# Designing a minibinder against a plant F-box protein

The target is an F-box protein from the fabids, a group of flowering plants, and the sequence may cover just one domain.

Target: MNCMMFIFFRPRSRWSCQITDAGLIRISYAKCIGNLTSISLWGLTGITDEGVVQLISRTRSLRHLNVGGTFITDESLFAIAKSCPKMETIVLWSCRHVTKNGLIALVGQCLKLKSMNVWGTRVPVECLNNLLIMSPTLQIKI

The site includes the target's N-terminal strand, a nearby helix, and a face of neighboring strands and loops dotted with tryptophans. The 64-residue binder has two helices and two strands, with its second strand running alongside the target's first.

Starting binder: MKSIEEEFLERLRRILGDKVKEFVEFYDDDDDVFVMFVVPPDDEKSLFNKLDDLEREFYKRYFS

The two are predicted to dock like this:
Amino acid sequence: MNCMMFIFFRPRSRWSCQITDAGLIRISYAKCIGNLTSISLWGLTGITDEGVVQLISRTRSLRHLNVGGTFITDESLFAIAKSCPKMETIVLWSCRHVTKNGLIALVGQCLKLKSMNVWGTRVPVECLNNLLIMSPTLQIKI
Amino acid sequence: MKSIEEEFLERLRRILGDKVKEFVEFYDDDDDVFVMFVVPPDDEKSLFNKLDDLEREFYKRYFS
């Protein structure tokens, strides 16, 4: 059995908050966190590379990751490439601070990567073509 | 009219169907709902992709 974790925003009537790096760090110390194979952090605009790097350093079994709509940079992608050798799917829609350098690191180091969603990023088409040369069977969703 | 959270959870449950062995909703003291569930290994990738589509749809509607 595989464990999937989703975090989504639920506003309170008086005020609303999104989980931040402190929350990701707290989750990273949860019992059995190393067993997670799928995590979705979509739309968490309050997280940064600091929280993501801490979380992924403790989730080495990850195969599927969604960070769509967040403000992560290539720093998170470098850490994912280093820490998550089993990664198969990474979702980066609307991650406007990611560049070709982060994507090159992912494709070059996550040798099991099969699917990557880059809809709404600012990465140029020439970079996407280069990624397909590096990994001809990779599915890149635009 | 359903709230955005009620609509999301309803569609999430519809996508998961009877494949989920455990479905847990919890609220932390500060602000967020965490949803954790256990799925058969053969279904994980398909479910992840369907949930990504759902999440992106809700992102476009509410965060753009």
């Amino acid at each position: 059995m595989n464990c999937m974790m989703f975090i989504f925003f639920r506003p309170r009537s008086r005020w609303s908050c999104q989980i931040t790096d402190a929350g990701l760090i707290r989750i990273s110390y949860a019992k059995c966190i190393g067993n997670l194979t799928s995590i979705s952090l979509w739309g968490l605009t309050g997280i940064t590379d600091e929280g993501v790097v801490q979380l992924i350093s403790r989730t080495r079994s990850l195969r599927h990751l969604n960070v769509g709509g967040t403000f992560i940079t290539d720093e998170s992608l470098f850490a994912i490439a280093k820490s998550c050798p089993k990664m198969e799917t990474i979702v980066l829609w609307s991650c406007r601070h990611v560049t070709k350098n982060g994507l090159i690191a992912l494709v070059g180091q996550c040798l099991k990567l099969k699917s990557m969603n880059v809809w709404g990023t600012r990465v140029p088409v020439e970079c996407l073509n280069n990624l397909l040369i590096m990994s001809p069977t990779l599915q890149i969703k635009i | 009219m359903k709230s955005i959270e009620e609509e999301f959870l309803e569609r999430l449950r519809r996508i998961l169907g009877d494949k989920v062995k455990e479905f847990v909703e919890f609220y932390d003291d500060d602000d967020d709902v965490f949803v954790m569930f256990v799925v058969p290994p053969d279904d994980e990738k398909s479910l992840f992709n369907k949930l990504d589509d759902l999440e992106r749809e809700f992102y476009k509607r509410y965060f753009s």

All structures and binding outcomes here come from computation, not experiment. Every mutation is in the binder, and each mutant is built on and compared with the current lead, initially the starting design.

## The binder's strands and flanking helices

K21S leaves predicted binding about the same. The lysine, on the binder's first strand, only grazes target M1, and serine does likewise, so there seems to be little to lose.

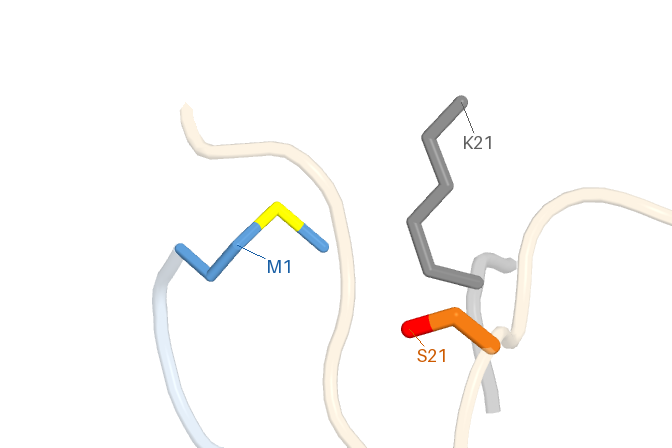
K21S beside target M1, with the old side chain gray, the new one orange and target residues blue, as in all the close-ups. Only one of the repeated predictions is pictured each time, with dashes for its possible hydrogen bonds; the text counts only contacts that most of the models share.

Combining F37I, K45M and Y59F makes no real difference to the ranking. On the second strand, I37 loses the phenylalanine's backbone hydrogen bond to target M4 and its packing on F6. On the second helix, M45 still leans on target H64, and F59 keeps the tyrosine's contacts with target W42, G69, W93 and S94, suggesting the hydroxyl is dispensable.

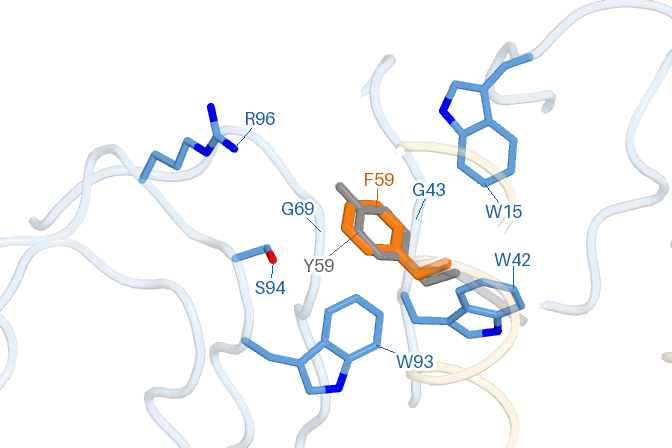
Y59F among target W42, G43, G69, W93 and S94.

V33E is predicted to be neutral. The second-strand valine packs on target R10, whereas glutamate hardly reaches it and forms no salt bridge despite the opposite charge.

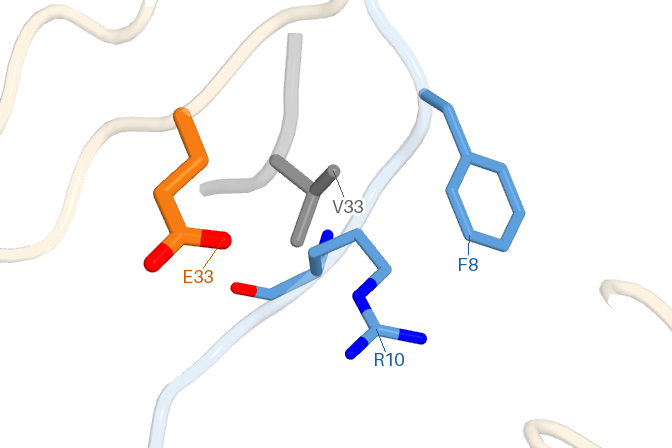
V33E with target F8 and R10.

With F8L, V33L and K45N, the ranking again holds steady. Leucine at binder position 8, in the first helix, keeps target F8 but loses W42. L33 trades target R10 for packing and a backbone hydrogen bond with target F8, while N45 hydrogen-bonds to target H64. These changes may offset each other, and the starting design remains the current lead.

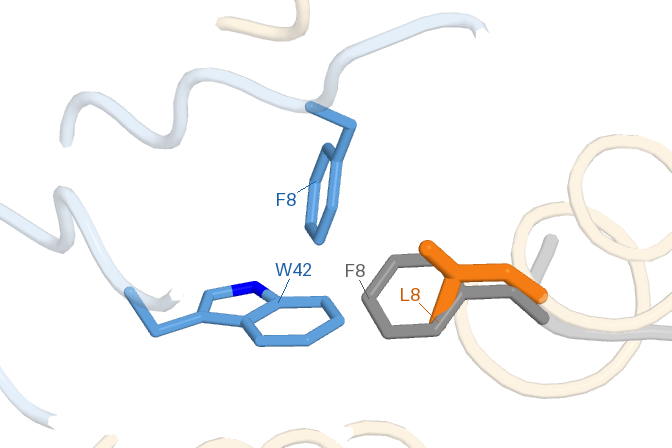
F8L next to target F8 and W42.

## The middle of the second helix

E55K is a predicted loss. The original glutamate hydrogen-bonds to target S40 and N66 and rests against W42, while the mutant has no reliable modelled pose. Lysine reverses the charge and cannot accept hydrogen bonds, which plausibly matters here.

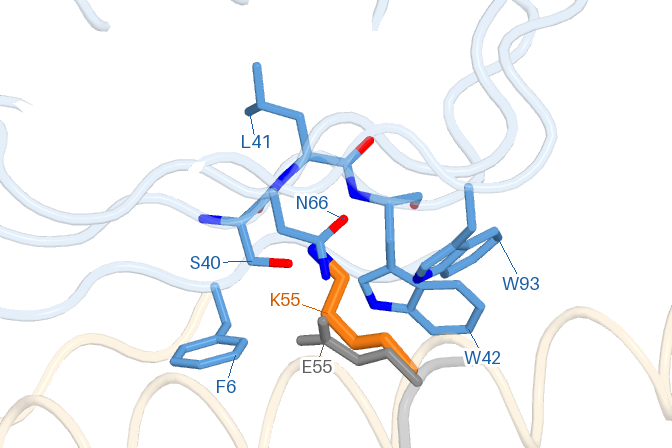
E55K laid onto the earlier design's pose, near target S40, W42 and N66.

E55Q also ranks worse, again without a dependable pose. Glutamine has nearly the shape of glutamate but is neutral and replaces one acceptor oxygen with a donor group. Together, the two mutants suggest that target S40 and N66 suit the carboxylate itself.

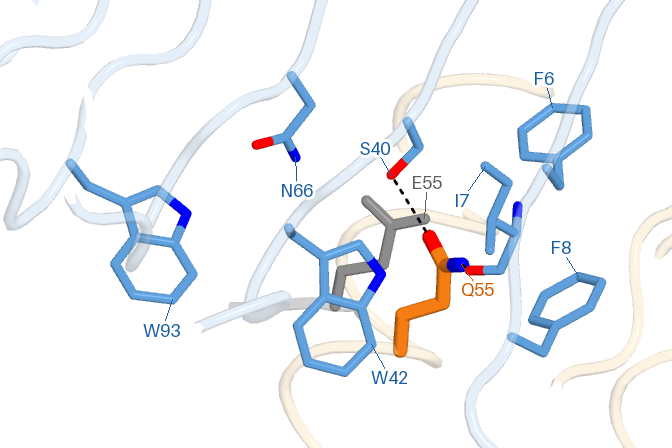
E55Q with target S40, W42, N66 and W93.

The pair E44H and F48R is expected to hurt. Binder E44 hydrogen-bonds to target N2, T37 and S38 and forms a salt bridge with R63. Binder F48 lies across target M4, S38, H64, L65, N66, T89 and V91. The mutant's placement is uncertain, and either dismantling the polar network or putting a charge on that packing surface could be responsible.

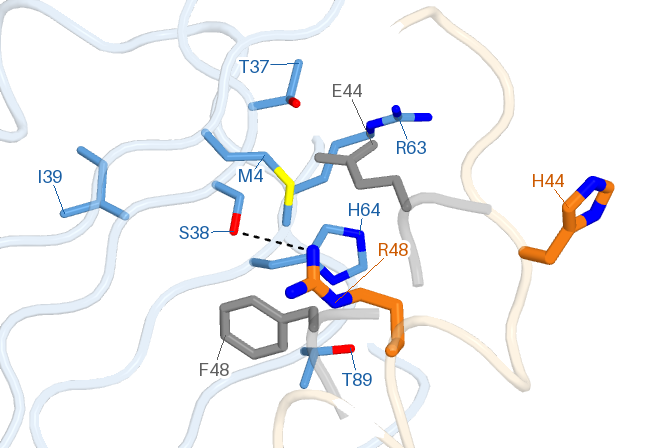
F48R and E44H near target M4, T37, S38, R63, H64 and T89.

## The first strand and the tryptophan patch

K21L with Y27F gives weaker predicted binding and no trustworthy pose. Both sit on the binder's first strand, where K21 merely brushes target M1 and Y27 has no consistent target contact. The contacts do not explain this result.

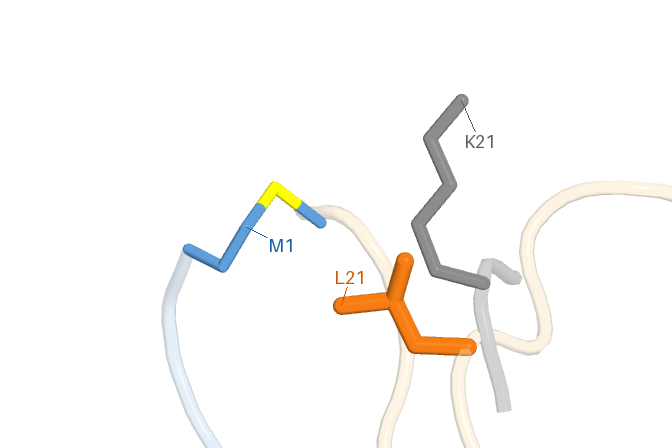
K21L laid onto the earlier design's pose, beside target M1.

F8Q plus D30G ranks worse, and the complex cannot be modelled with confidence. Binder F8 packs on target F8 and W42, and polar glutamine may suit those rings less than phenylalanine or leucine does. However, D30 sits in a binder loop with no steady target contact, and glycine there could loosen the fold.

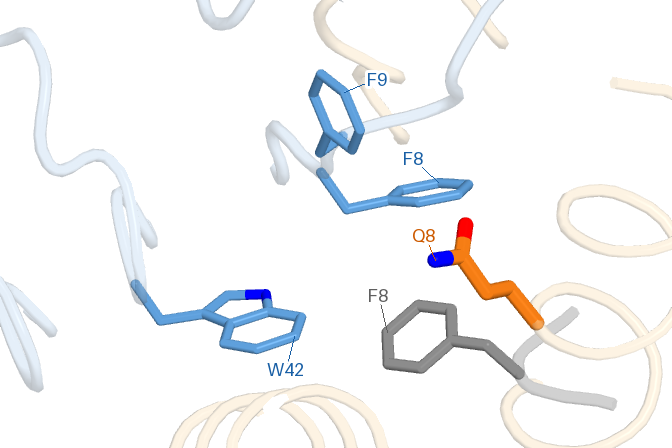
F8Q laid onto the earlier design's pose, near target F8, F9 and W42.

Y59R comes out as a predicted loss, with its pose unresolved. The tyrosine packs among target W42, G69, W93 and S94. Arginine can stack on tryptophan, but since phenylalanine was tolerated earlier, this patch probably prefers an uncharged ring.

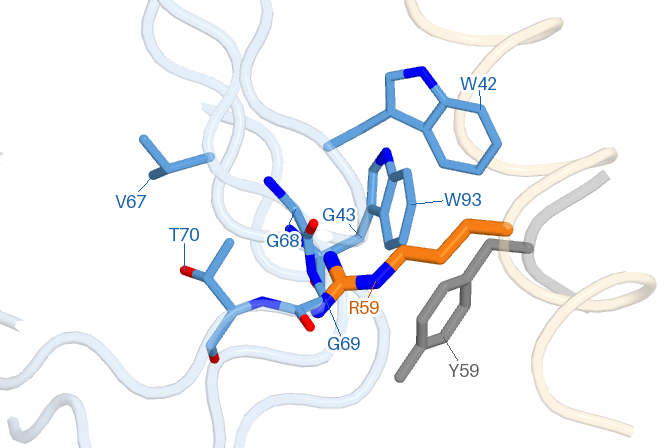
Y59R laid onto the earlier design's pose, among target W42, G69 and W93.

## Along the paired strands and the second helix

D28L, L51V and D52A together bring a large predicted gain. On the first strand, D28 gives up a salt bridge to target R26, and leucine instead packs on target I19 and R26. On the second helix, V51 keeps the leucine's contact with target F6, while A52 drops the aspartate's hydrogen bonds to target N66 and W93 and scarcely touches them. Binder F26 and F34 also pick up target I27 and L24, respectively.

Better hydrophobic packing against the target helix, or no longer burying an aspartate, could explain the gain, but no mutation is tested alone. All three carry forward in the current lead.

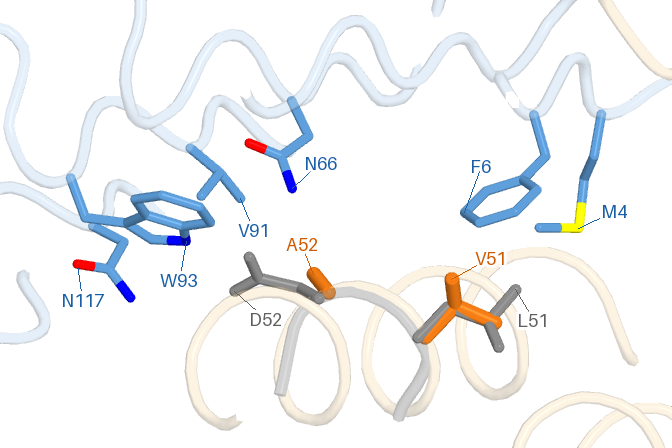
D52A and L51V facing target F6, N66, V91 and W93.

F37Y is expected to help, and it joins the current lead. Phenylalanine makes a backbone hydrogen bond with target M4 and packs on F6, whereas tyrosine is modelled bonding with the backbone of target M5 and packing on I7. That hints at a shifted strand pairing, but the added hydroxyl has no evident partner, so the cause is unclear.

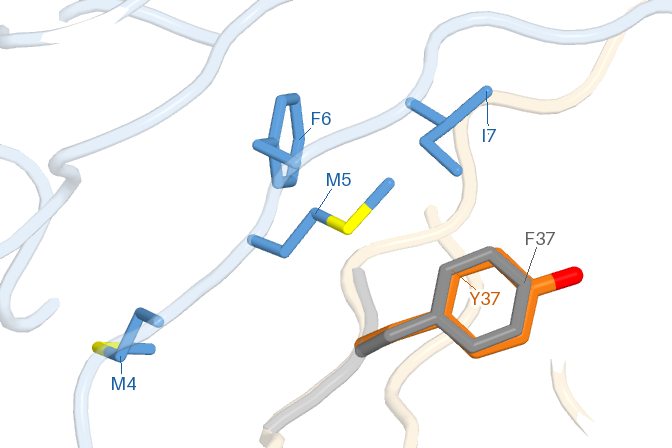
F37Y alongside target M4, M5, F6 and I7.

## The far end of the second helix

R56L with F58L ranks level with the current lead and is not kept. L56 packs on target W93 and W119 as arginine does, so the positive charge appears unnecessary. Position 58 only skims target W42 with either side chain.

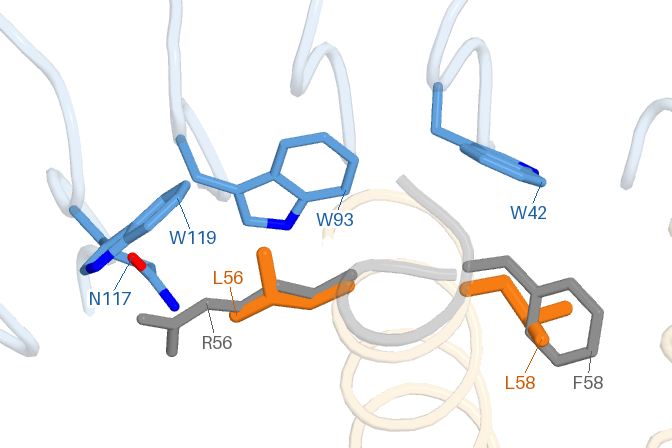
R56L and F58L near target W42, W93 and W119.

For Y59S, predicted binding is much weaker. Serine retains target W42 but loses G69, W93 and S94. Binder E55 also loses a hydrogen bond to target W42, and binder K60 comes off target W119. The ring likely both fills this patch and holds its neighbors in place.

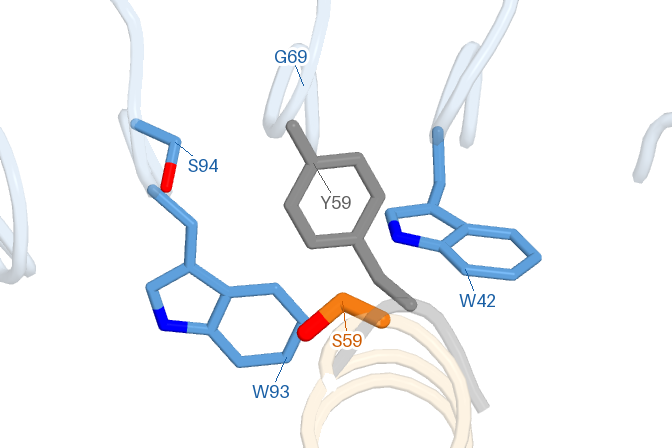
Y59S with target W42, G69, W93 and S94.

## Around the edges of the paired strands

L12V and K45T produce no appreciable predicted change. Position 12, in the first helix, makes no steady target contact before or after. T45 keeps the lysine's packing on target H64 and adds a hydrogen bond to it, another sign that this position is permissive.

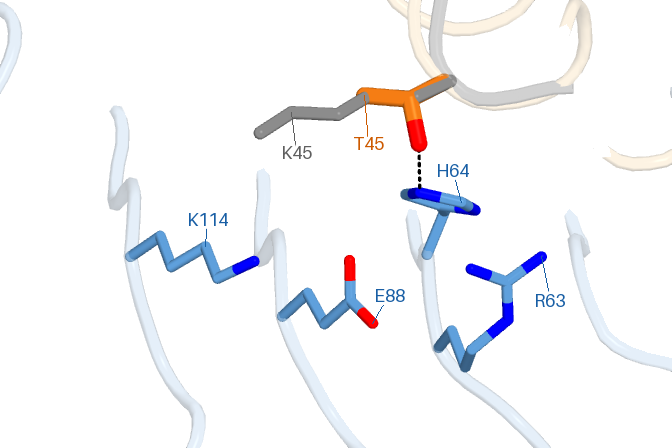
K45T near target R63, H64 and K114.

F34H with P40R is a large predicted loss. On the second strand, F34 nestles among target F6, F8, I19, G23 and L24, while histidine makes only glancing contact with target F8 and R10. In the following loop, R40 packs on target N2 and hydrogen-bonds to its backbone, where proline hardly touched it. Binder F26 also loses target I27. Vacating the hydrophobic pocket is the likelier cause, though removing the proline may contribute.

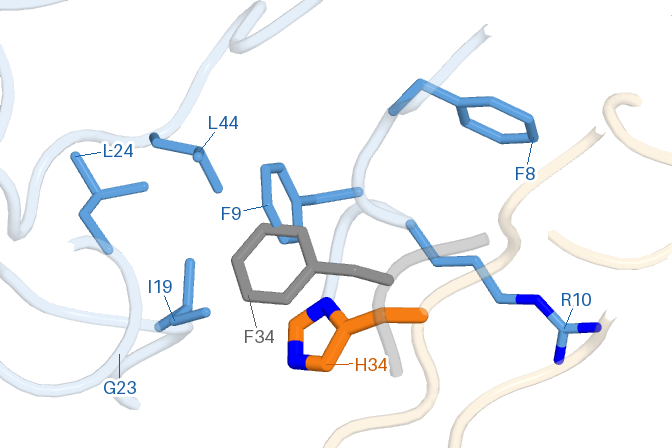
F34H with target F8, R10, I19, G23 and L24.

## Where both helices meet the tryptophans

F8Y and R56Q together give stronger predicted binding, and both are kept. Binder Y8 stays on target W42 but loses the phenylalanine's contact with target F9. Q56 keeps target W93, leaves W119 and hydrogen-bonds to N117. Elsewhere, binder D53 gains a salt bridge to target K141, and binder F58 settles against target W42 as Y59 leaves it. The new polar contacts may help, but neither mutation can be credited alone.

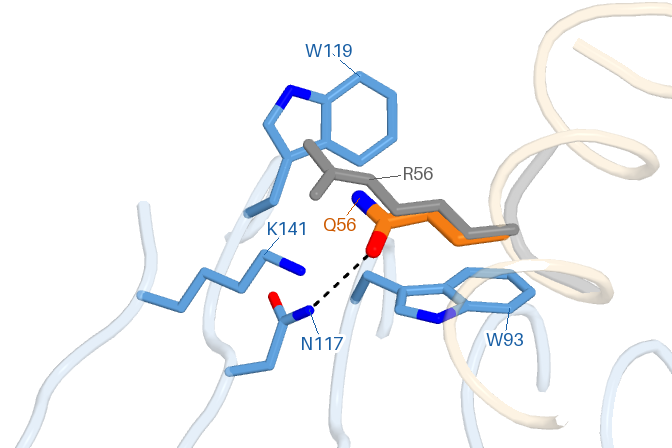
R56Q among target W93, N117, W119 and K141.

## What this target wants

That last mutant is the best overall, carrying F8Y, D28L, F37Y, L51V, D52A and R56Q. It ranks far better than the start, with a confidently predicted interface.

Final binder: MKSIEEEYLERLRRILGDKVKEFVEFYLDDDDVFVMYVVPPDDEKSLFNKVADLEQEFYKRYFS

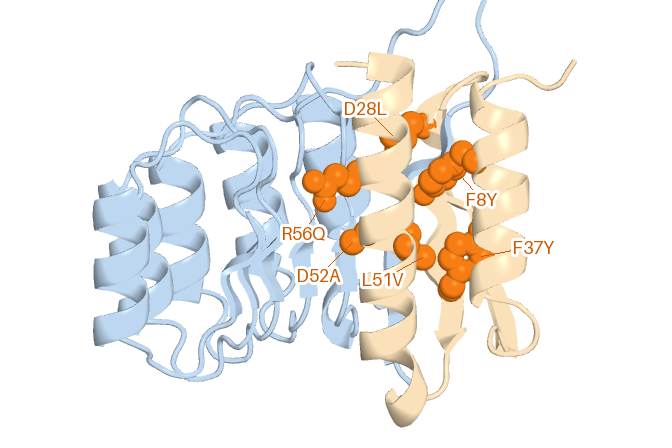
The final complex, with the target pale blue, the binder pale orange and side chains that differ from the start shown as orange spheres.

The predictions favor a binder strand, positions 33 to 39, paired backbone to backbone with the target's N-terminal strand. Tyrosine is preferred at 37, although the final model puts it back on target M4 and F6, so the apparent shift is doubtful. Hydrophobic F26, L28 and F34 cover the target helix and nearby I19.

On the binder's second helix, the clearest predicted preferences are glutamate at 55, facing target S40 and N66, and an aromatic ring at 59, against target W93. Binder E44 and F48 look worth preserving, though they were only changed together. Small nonpolar residues at 51 and 52, glutamine at 56 and tyrosine at first-helix position 8 are favored in the combinations tested, while 33 and 45 tolerate variety.

The predictions argue against lysine or glutamine at 55 and arginine or serine at 59. More tentatively, they disfavor polar or charged replacements for the rings at binder positions 8, 34 and 48.